# Side-chain replacements in a minibinder against cytidylate kinase

The starting design is a 74-residue helical minibinder that meets a Bacillota cytidylate kinase in two regions. Helices 3 and 4 cover a largely hydrophobic surface fringed with charges, while the end of helix 1 and the following loop gather around a target lysine. Every structure and binding effect described here is a computational prediction, not a measurement.

Target: MEKHLVICIGRQFGSGGREIGLGLAKKLGIRFYDKEILKKAAEESGIVEELFEKADEKPTNSFLYSLSMGTHGQAMNFTNYNDYLTNDKLFLFQSNTIRDMAEKDSCVIIGRCADYILRGRKDMLSVFIHAPMELRIQRISRVRNVEEDAARSLIKKTDRQRANYYNFYADNDWGAADSYDVAINSGKLGVEKSIEVLAGICEHL

Starting binder: HKMTDEEITEEIDKLLEKISFEQDENKTLELAGQIAVLMMQTGDKEVFLDNLVKVLIDIPFMMWIDFIQEIRKV

Folding the sequences together gives this model.
Amino acid sequence: MEKHLVICIGRQFGSGGREIGLGLAKKLGIRFYDKEILKKAAEESGIVEELFEKADEKPTNSFLYSLSMGTHGQAMNFTNYNDYLTNDKLFLFQSNTIRDMAEKDSCVIIGRCADYILRGRKDMLSVFIHAPMELRIQRISRVRNVEEDAARSLIKKTDRQRANYYNFYADNDWGAADSYDVAINSGKLGVEKSIEVLAGICEHL
Amino acid sequence: HKMTDEEITEEIDKLLEKISFEQDENKTLELAGQIAVLMMQTGDKEVFLDNLVKVLIDIPFMMWIDFIQEIRKV
Repeated sequence: MEKHLVICIGRQFGSGGREIGLGLAKKLGIRFYDKEILKKAAEESGIVEELFEKADEKPTNSFLYSLSMGTHGQAMNFTNYNDYLTNDKLFLFQSNTIRDMAEKDSCVIIGRCADYILRGRKDMLSVFIHAPMELRIQRISRVRNVEEDAARSLIKKTDRQRANYYNFYADNDWGAADSYDVAINSGKLGVEKSIEVLAGICEHL
Repeated sequence: HKMTDEEITEEIDKLLEKISFEQDENKTLELAGQIAVLMMQTGDKEVFLDNLVKVLIDIPFMMWIDFIQEIRKV
């Protein structure tokens, strides 16, 4: 049985999903990717060079021009690559980064539509971590040192932003049970048992 | 007056905390514009990259284009 595995974790804010993902990666002895995806995408996109060196939006000196020249089928519409939809270009680079990381290593990936990007891979497991609102409020209140009303507002804002990002690019609905291979209520199981259950699932794949 | 990269990063962190609790999209964009001005004063490319990633993670996805355009204006 092949031992290469990629676990993609979506999560409600305050559910402990990142902590579970990190603990799972440590338990399995595999890589853990969270913010590194966006950092690497930003580096490889050329946007840092463009903005830091005050380079104009001209494609001849940026990754956007290189991408336009490297995709001849899309070059016929390359006027759309001249910084028209920066969000789509950053998503493209994140997608490429996620594919590269998944090919190179067994890993856990947090968010960034990784499950959609890696859809169709037989070695990918998609997971969604959720918990009751009251428990999420208590966790965020403690971690962020804020009152429960502020924690509730931050949770609603963050979940909405995550859903908007996912739903914009993916064919599935963020947080819906049928969008994922496994959904875990971390409020019921707690972080440690959630890690143990997920590790057990991974070892039987 | 020229801020050090460390002072710039500290001020950006304060503005990001304000953004976390801001509910008004126009006020969020105004705070992001203040961050854009600070980022263009950054002397070190790696510090710029680290702050850019931090900002993009913390602001709404729908505002990424607006934020990048604010940096370009500076």

Each variant is compared with the reference, the best design up to that point.

## I to W at position 19

Binder I19, late in helix 1, hydrogen-bonds through its backbone to target K157. Tryptophan here is disfavored by the calculation. No reliable pose emerges, but the bulky indole may disturb the backbone that meets the lysine.

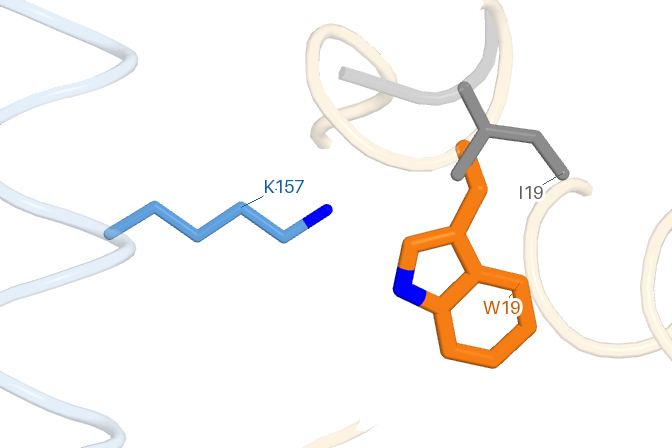
I to W at position 19 beside target K157, with the old side chain gray, the new one orange and target residues blue. Only one of the repeated predictions is pictured each time, with dashes for its possible hydrogen bonds; the text goes by what most predictions agree on, which may be fewer bonds.

## R to Q at position 72

On helix 4, binder R72 forms salt bridges with target E50 and D83. With glutamine, predicted binding is essentially unchanged, and arginine stays. Q72 rests against target L64 instead, which suggests that the salt bridges contribute little or are easily compensated.

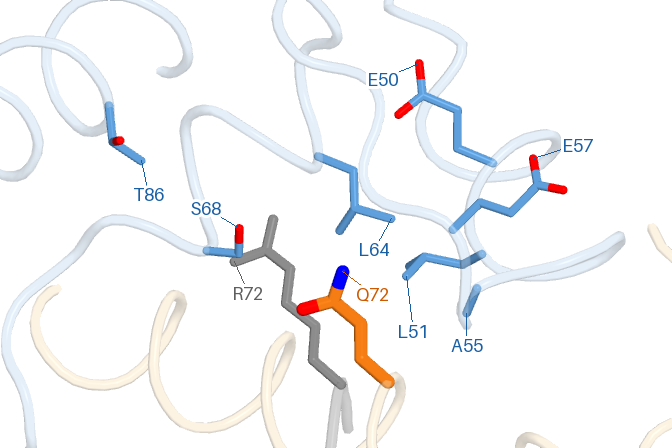
R to Q at position 72, with target residues including E50, L51 and L64.

## L to E at position 56

Binder L56, in helix 3, only grazes target L38 and L90. The glutamate variant scores far below the reference and cannot be placed with confidence. Light as the leucine's contact is, its neighbors are nonpolar, and a carboxylate would probably shed water there without finding a partner.

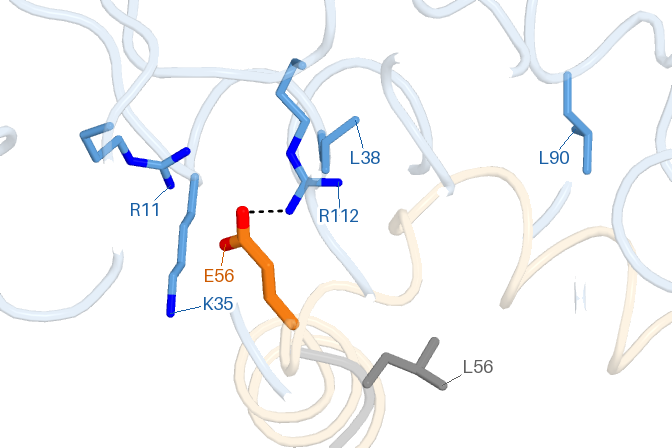
L to E at position 56, near target L38, L90 and R112.

## F to L at position 48

The ring of binder F48, in helix 3, lies against target L51 and F52. Leucine reduces predicted binding. The pose is uncertain, but a smaller, nonaromatic side chain plausibly covers this patch less well.

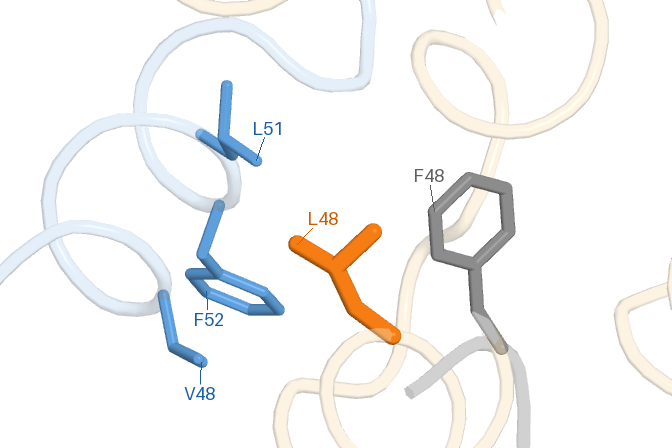
F to L at position 48, facing target V48, L51 and F52.

## L to P at position 49

Binder L49 sits within helix 3, against target K39, E43 and V48. Proline is predicted to be strongly deleterious, and no dependable complex results. Lacking an amide hydrogen, it probably distorts a helix that carries much of the interface.

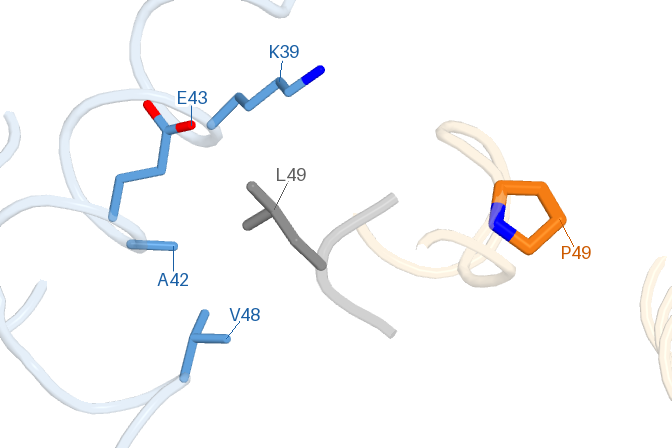
L to P at position 49, laid onto the earlier pose, with target K39, A42, E43 and V48.

## L to F at position 52

Binder L52, also in helix 3, just reaches target I47 and V48. Phenylalanine is favored by the calculation, and this variant becomes the reference. The ring nestles among target A42, I47, V48 and L51, and binder F48 gains contact with target V48. The larger side chain seems to fill hydrophobic space that leucine leaves open.

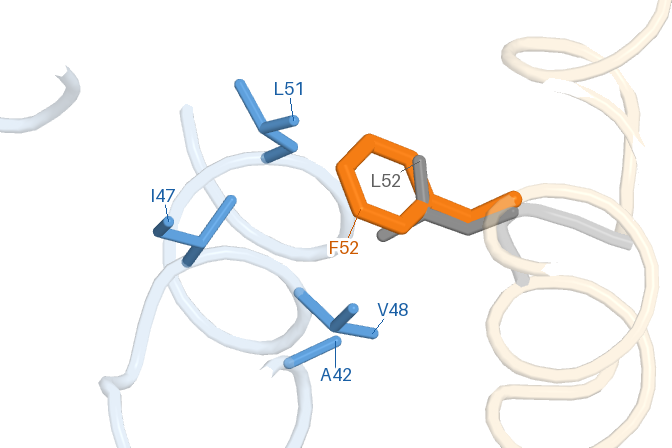
L to F at position 52, among target A42, I47, V48 and L51.

## L to E at position 49

With binder F52 in place, glutamate replaces the leucine lying against target K39, E43 and V48. The variant is expected to be a weaker binder. E49 still touches K39 and V48, but brings its charge close to target E43, so repulsion is a likely cost.

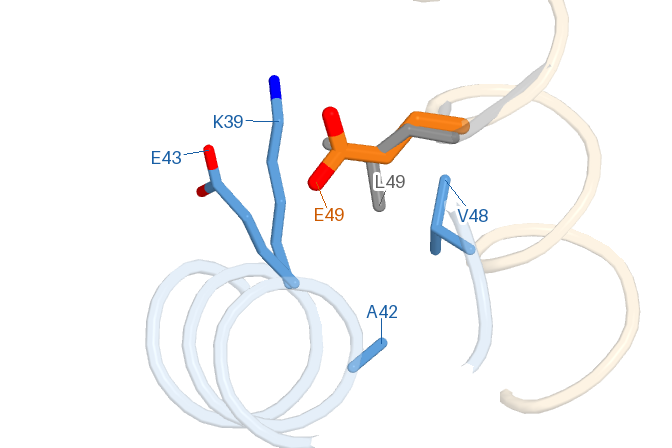
L to E at position 49, with target K39, A42, E43 and V48.

## V to Q at position 53

Binder V53 tucks against target L38 and K39 from helix 3. Predicted binding is sharply reduced with glutamine. Without a trustworthy pose the reason is conjecture, but a longer, polar side chain may not fit this close-packed spot.

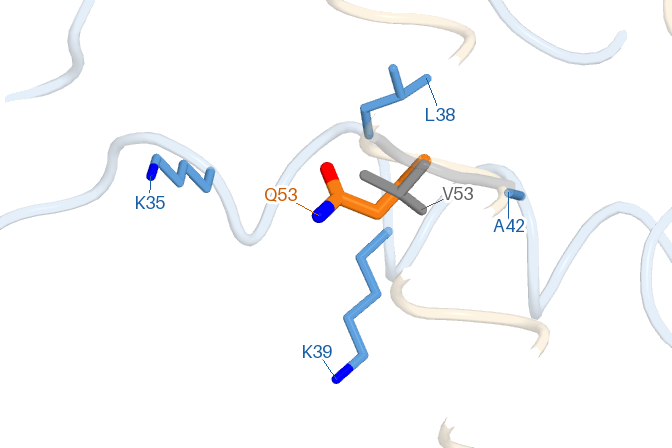
V to Q at position 53, with target K35, L38, K39 and A42.

## D to A at position 58

At the end of helix 3, binder D58 makes only glancing contact with target Q161. Alanine scores above the reference and is carried forward. It is equally peripheral, and binder P60 loses its contact with Q161, so the contacts do not explain the gain. Alanine's greater helix propensity might contribute.

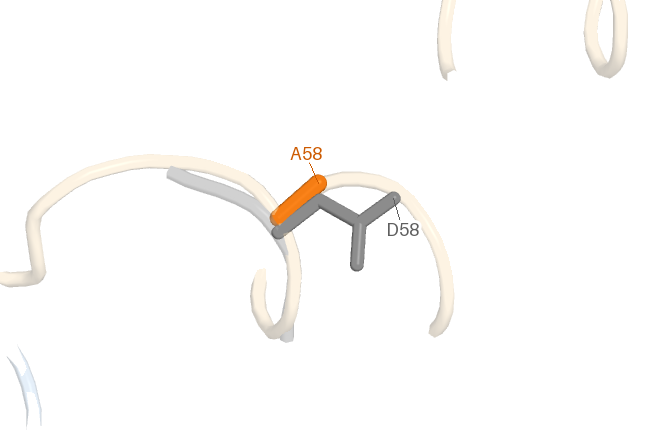
D to A at position 58, with no target residue near enough to draw.

## K to E at position 45

Binder K45, early in helix 3, leans on target F52 and forms a salt bridge with target E49. Reversing the charge is predicted to be deleterious. E45 keeps only the F52 contact, making the lost ion pair the likely cause.

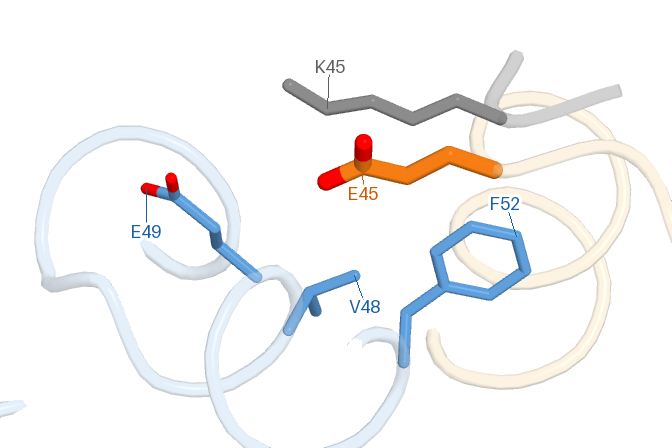
K to E at position 45, with target V48, E49 and F52.

## R to N at position 72

In this reference, binder R72 pairs with target E50 and touches L51. Asparagine is predicted to be neutral and is not kept. N72 merely brushes target L51 and K54, again suggesting that the salt bridge is dispensable.

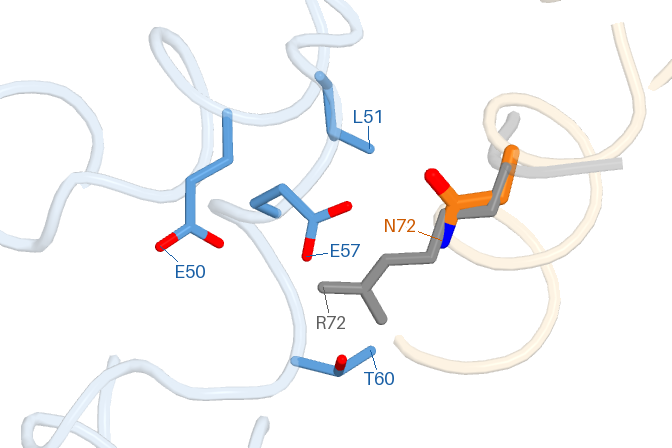
R to N at position 72, with target E50, L51, E57 and T60.

## I to K at position 19

Lysine replaces binder I19, whose backbone hydrogen-bonds to target K157. The calculation strongly disfavors this variant. The hydrogen bond survives, but K19 puts a positive charge beside K157, and binder E17 loses its salt bridge to target R144. This basic patch probably repels the added lysine.

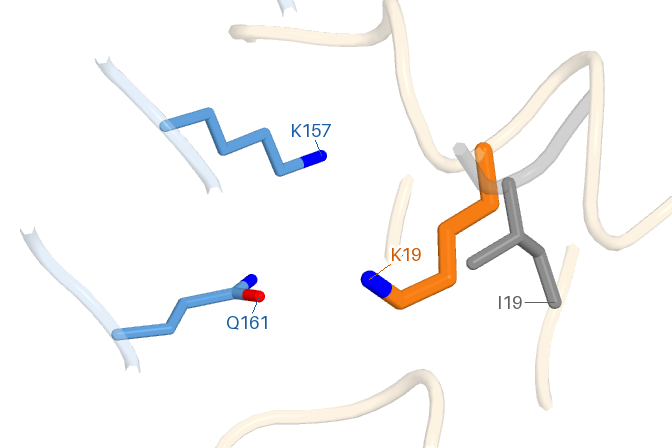
I to K at position 19, with target K157 and Q161.

## I to E at position 65

Binder I65, in helix 4, contacts target D83, T86 and N87. With glutamate, predicted binding is improved, giving a new reference. E65 touches target L85 and hydrogen-bonds to both the backbone and side chain of T86. Nearby, binder F61 and W64 gain contact with target N87, and binder I68 with T86. The carboxylate appears to satisfy polar groups that isoleucine can only cover.

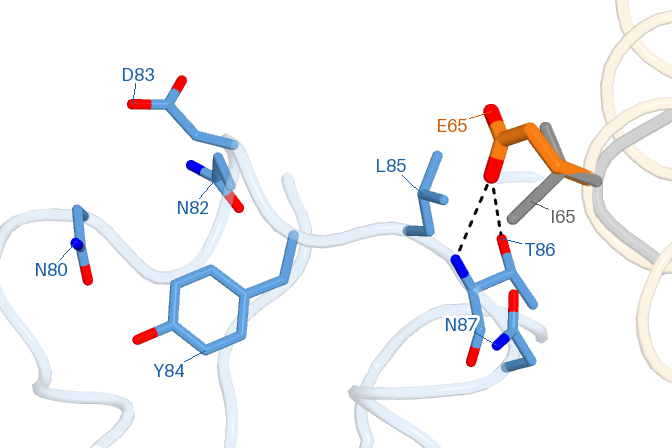
I to E at position 65, with target residues including D83, L85, T86 and N87.

## S to E at position 20

Binder S20, in helix 1, makes another backbone hydrogen bond to target K157. The glutamate variant scores about level with the reference, so serine remains. E20 keeps that bond, touches target L154 and pairs with target R144, but binder E17 loses its own bridge to R144. One ion pair seems simply to replace another.

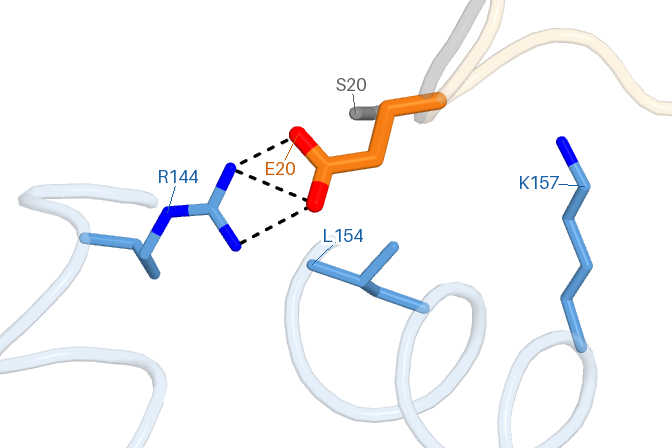
S to E at position 20, with target R144, L154 and K157.

## E to K at position 22

Binder E22, in the loop after helix 1, also offers its backbone to target K157. The lysine variant is expected to be a much weaker binder, and its placement is unreliable. As at position 19, positive charge near the basic patch is a plausible cause.

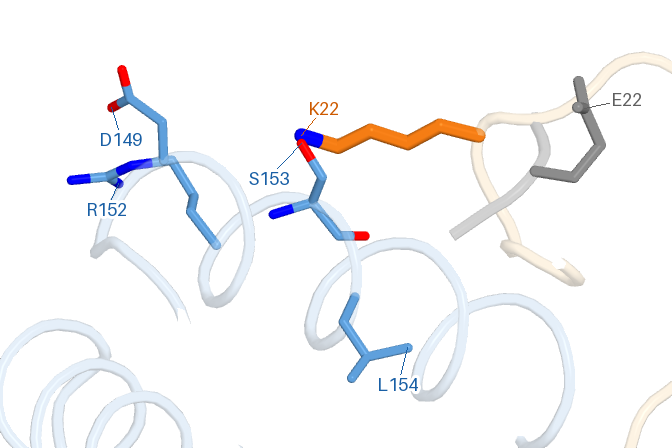
E to K at position 22, laid onto the earlier pose, with target D149, R152, S153 and L154.

## W to S at position 64

From helix 4, binder W64 spans target L38, N87 and L90. Serine scores far below the reference, with no convincing pose. Removing the indole presumably leaves a large gap in the hydrophobic interface.

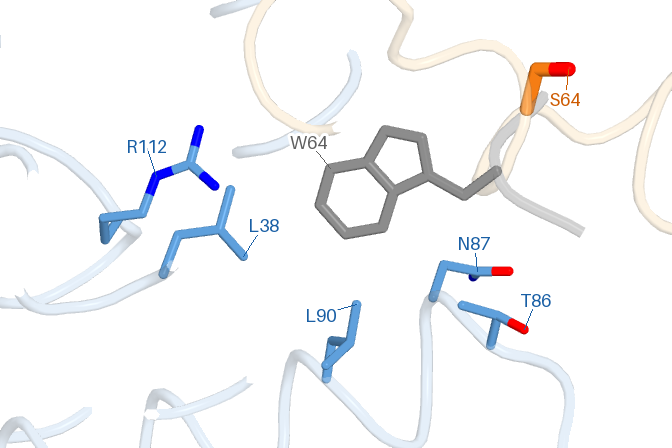
W to S at position 64, laid onto the earlier pose, with target residues including L38, N87 and L90.

## L to K at position 49

Lysine replaces binder L49 against target K39, E43 and V48. Predicted binding is reduced. K49 forms a salt bridge with E43 and still touches K39 and V48, but binder E46 loses its bridge to K39. Since both charges fare worse than leucine, a site flanked by an acid and a base seems to suit a nonpolar side chain.

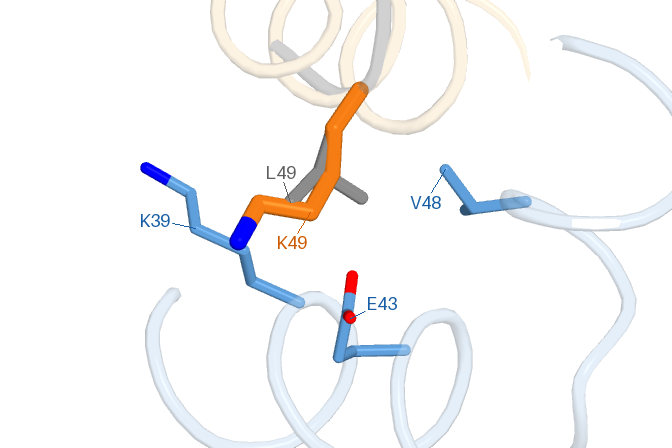
L to K at position 49, with the old binder laid onto the new pose beside target K39, E43 and V48.

## The final design and what the target wants

The best design combines L to F at position 52, D to A at position 58 and I to E at position 65, and its predicted binding is much improved over the start.

Final binder: HKMTDEEITEEIDKLLEKISFEQDENKTLELAGQIAVLMMQTGDKEVFLDNFVKVLIAIPFMMWEDFIQEIRKV

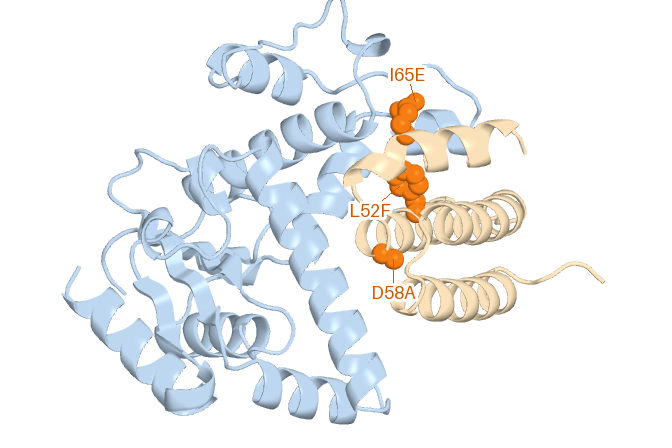
The final complex, with the target pale blue, the binder pale orange and the side chains that differ from the start as orange spheres.

The predictions favor a hydrophobic face on binder helices 3 and 4. That means aromatic rings at 48 and 52 against the target's V48 and L51 patch, tryptophan at 64 against target L38 and L90, and aliphatic side chains at 49, 53 and 56. Around this face they favor lysine at binder position 45 opposite target E49, glutamate at 65 to hydrogen-bond with target T86, and alanine over aspartate at 58. The backbone of binder residues 19, 20 and 22 holds target K157, while the side chains at 20 and 72 tolerate the polar replacements tried.

The calculations argue against lysine at binder positions 19 or 22, extra bulk at 19, smaller side chains at 48 or 64, charged or polar groups in the aliphatic positions, and proline within helix 3.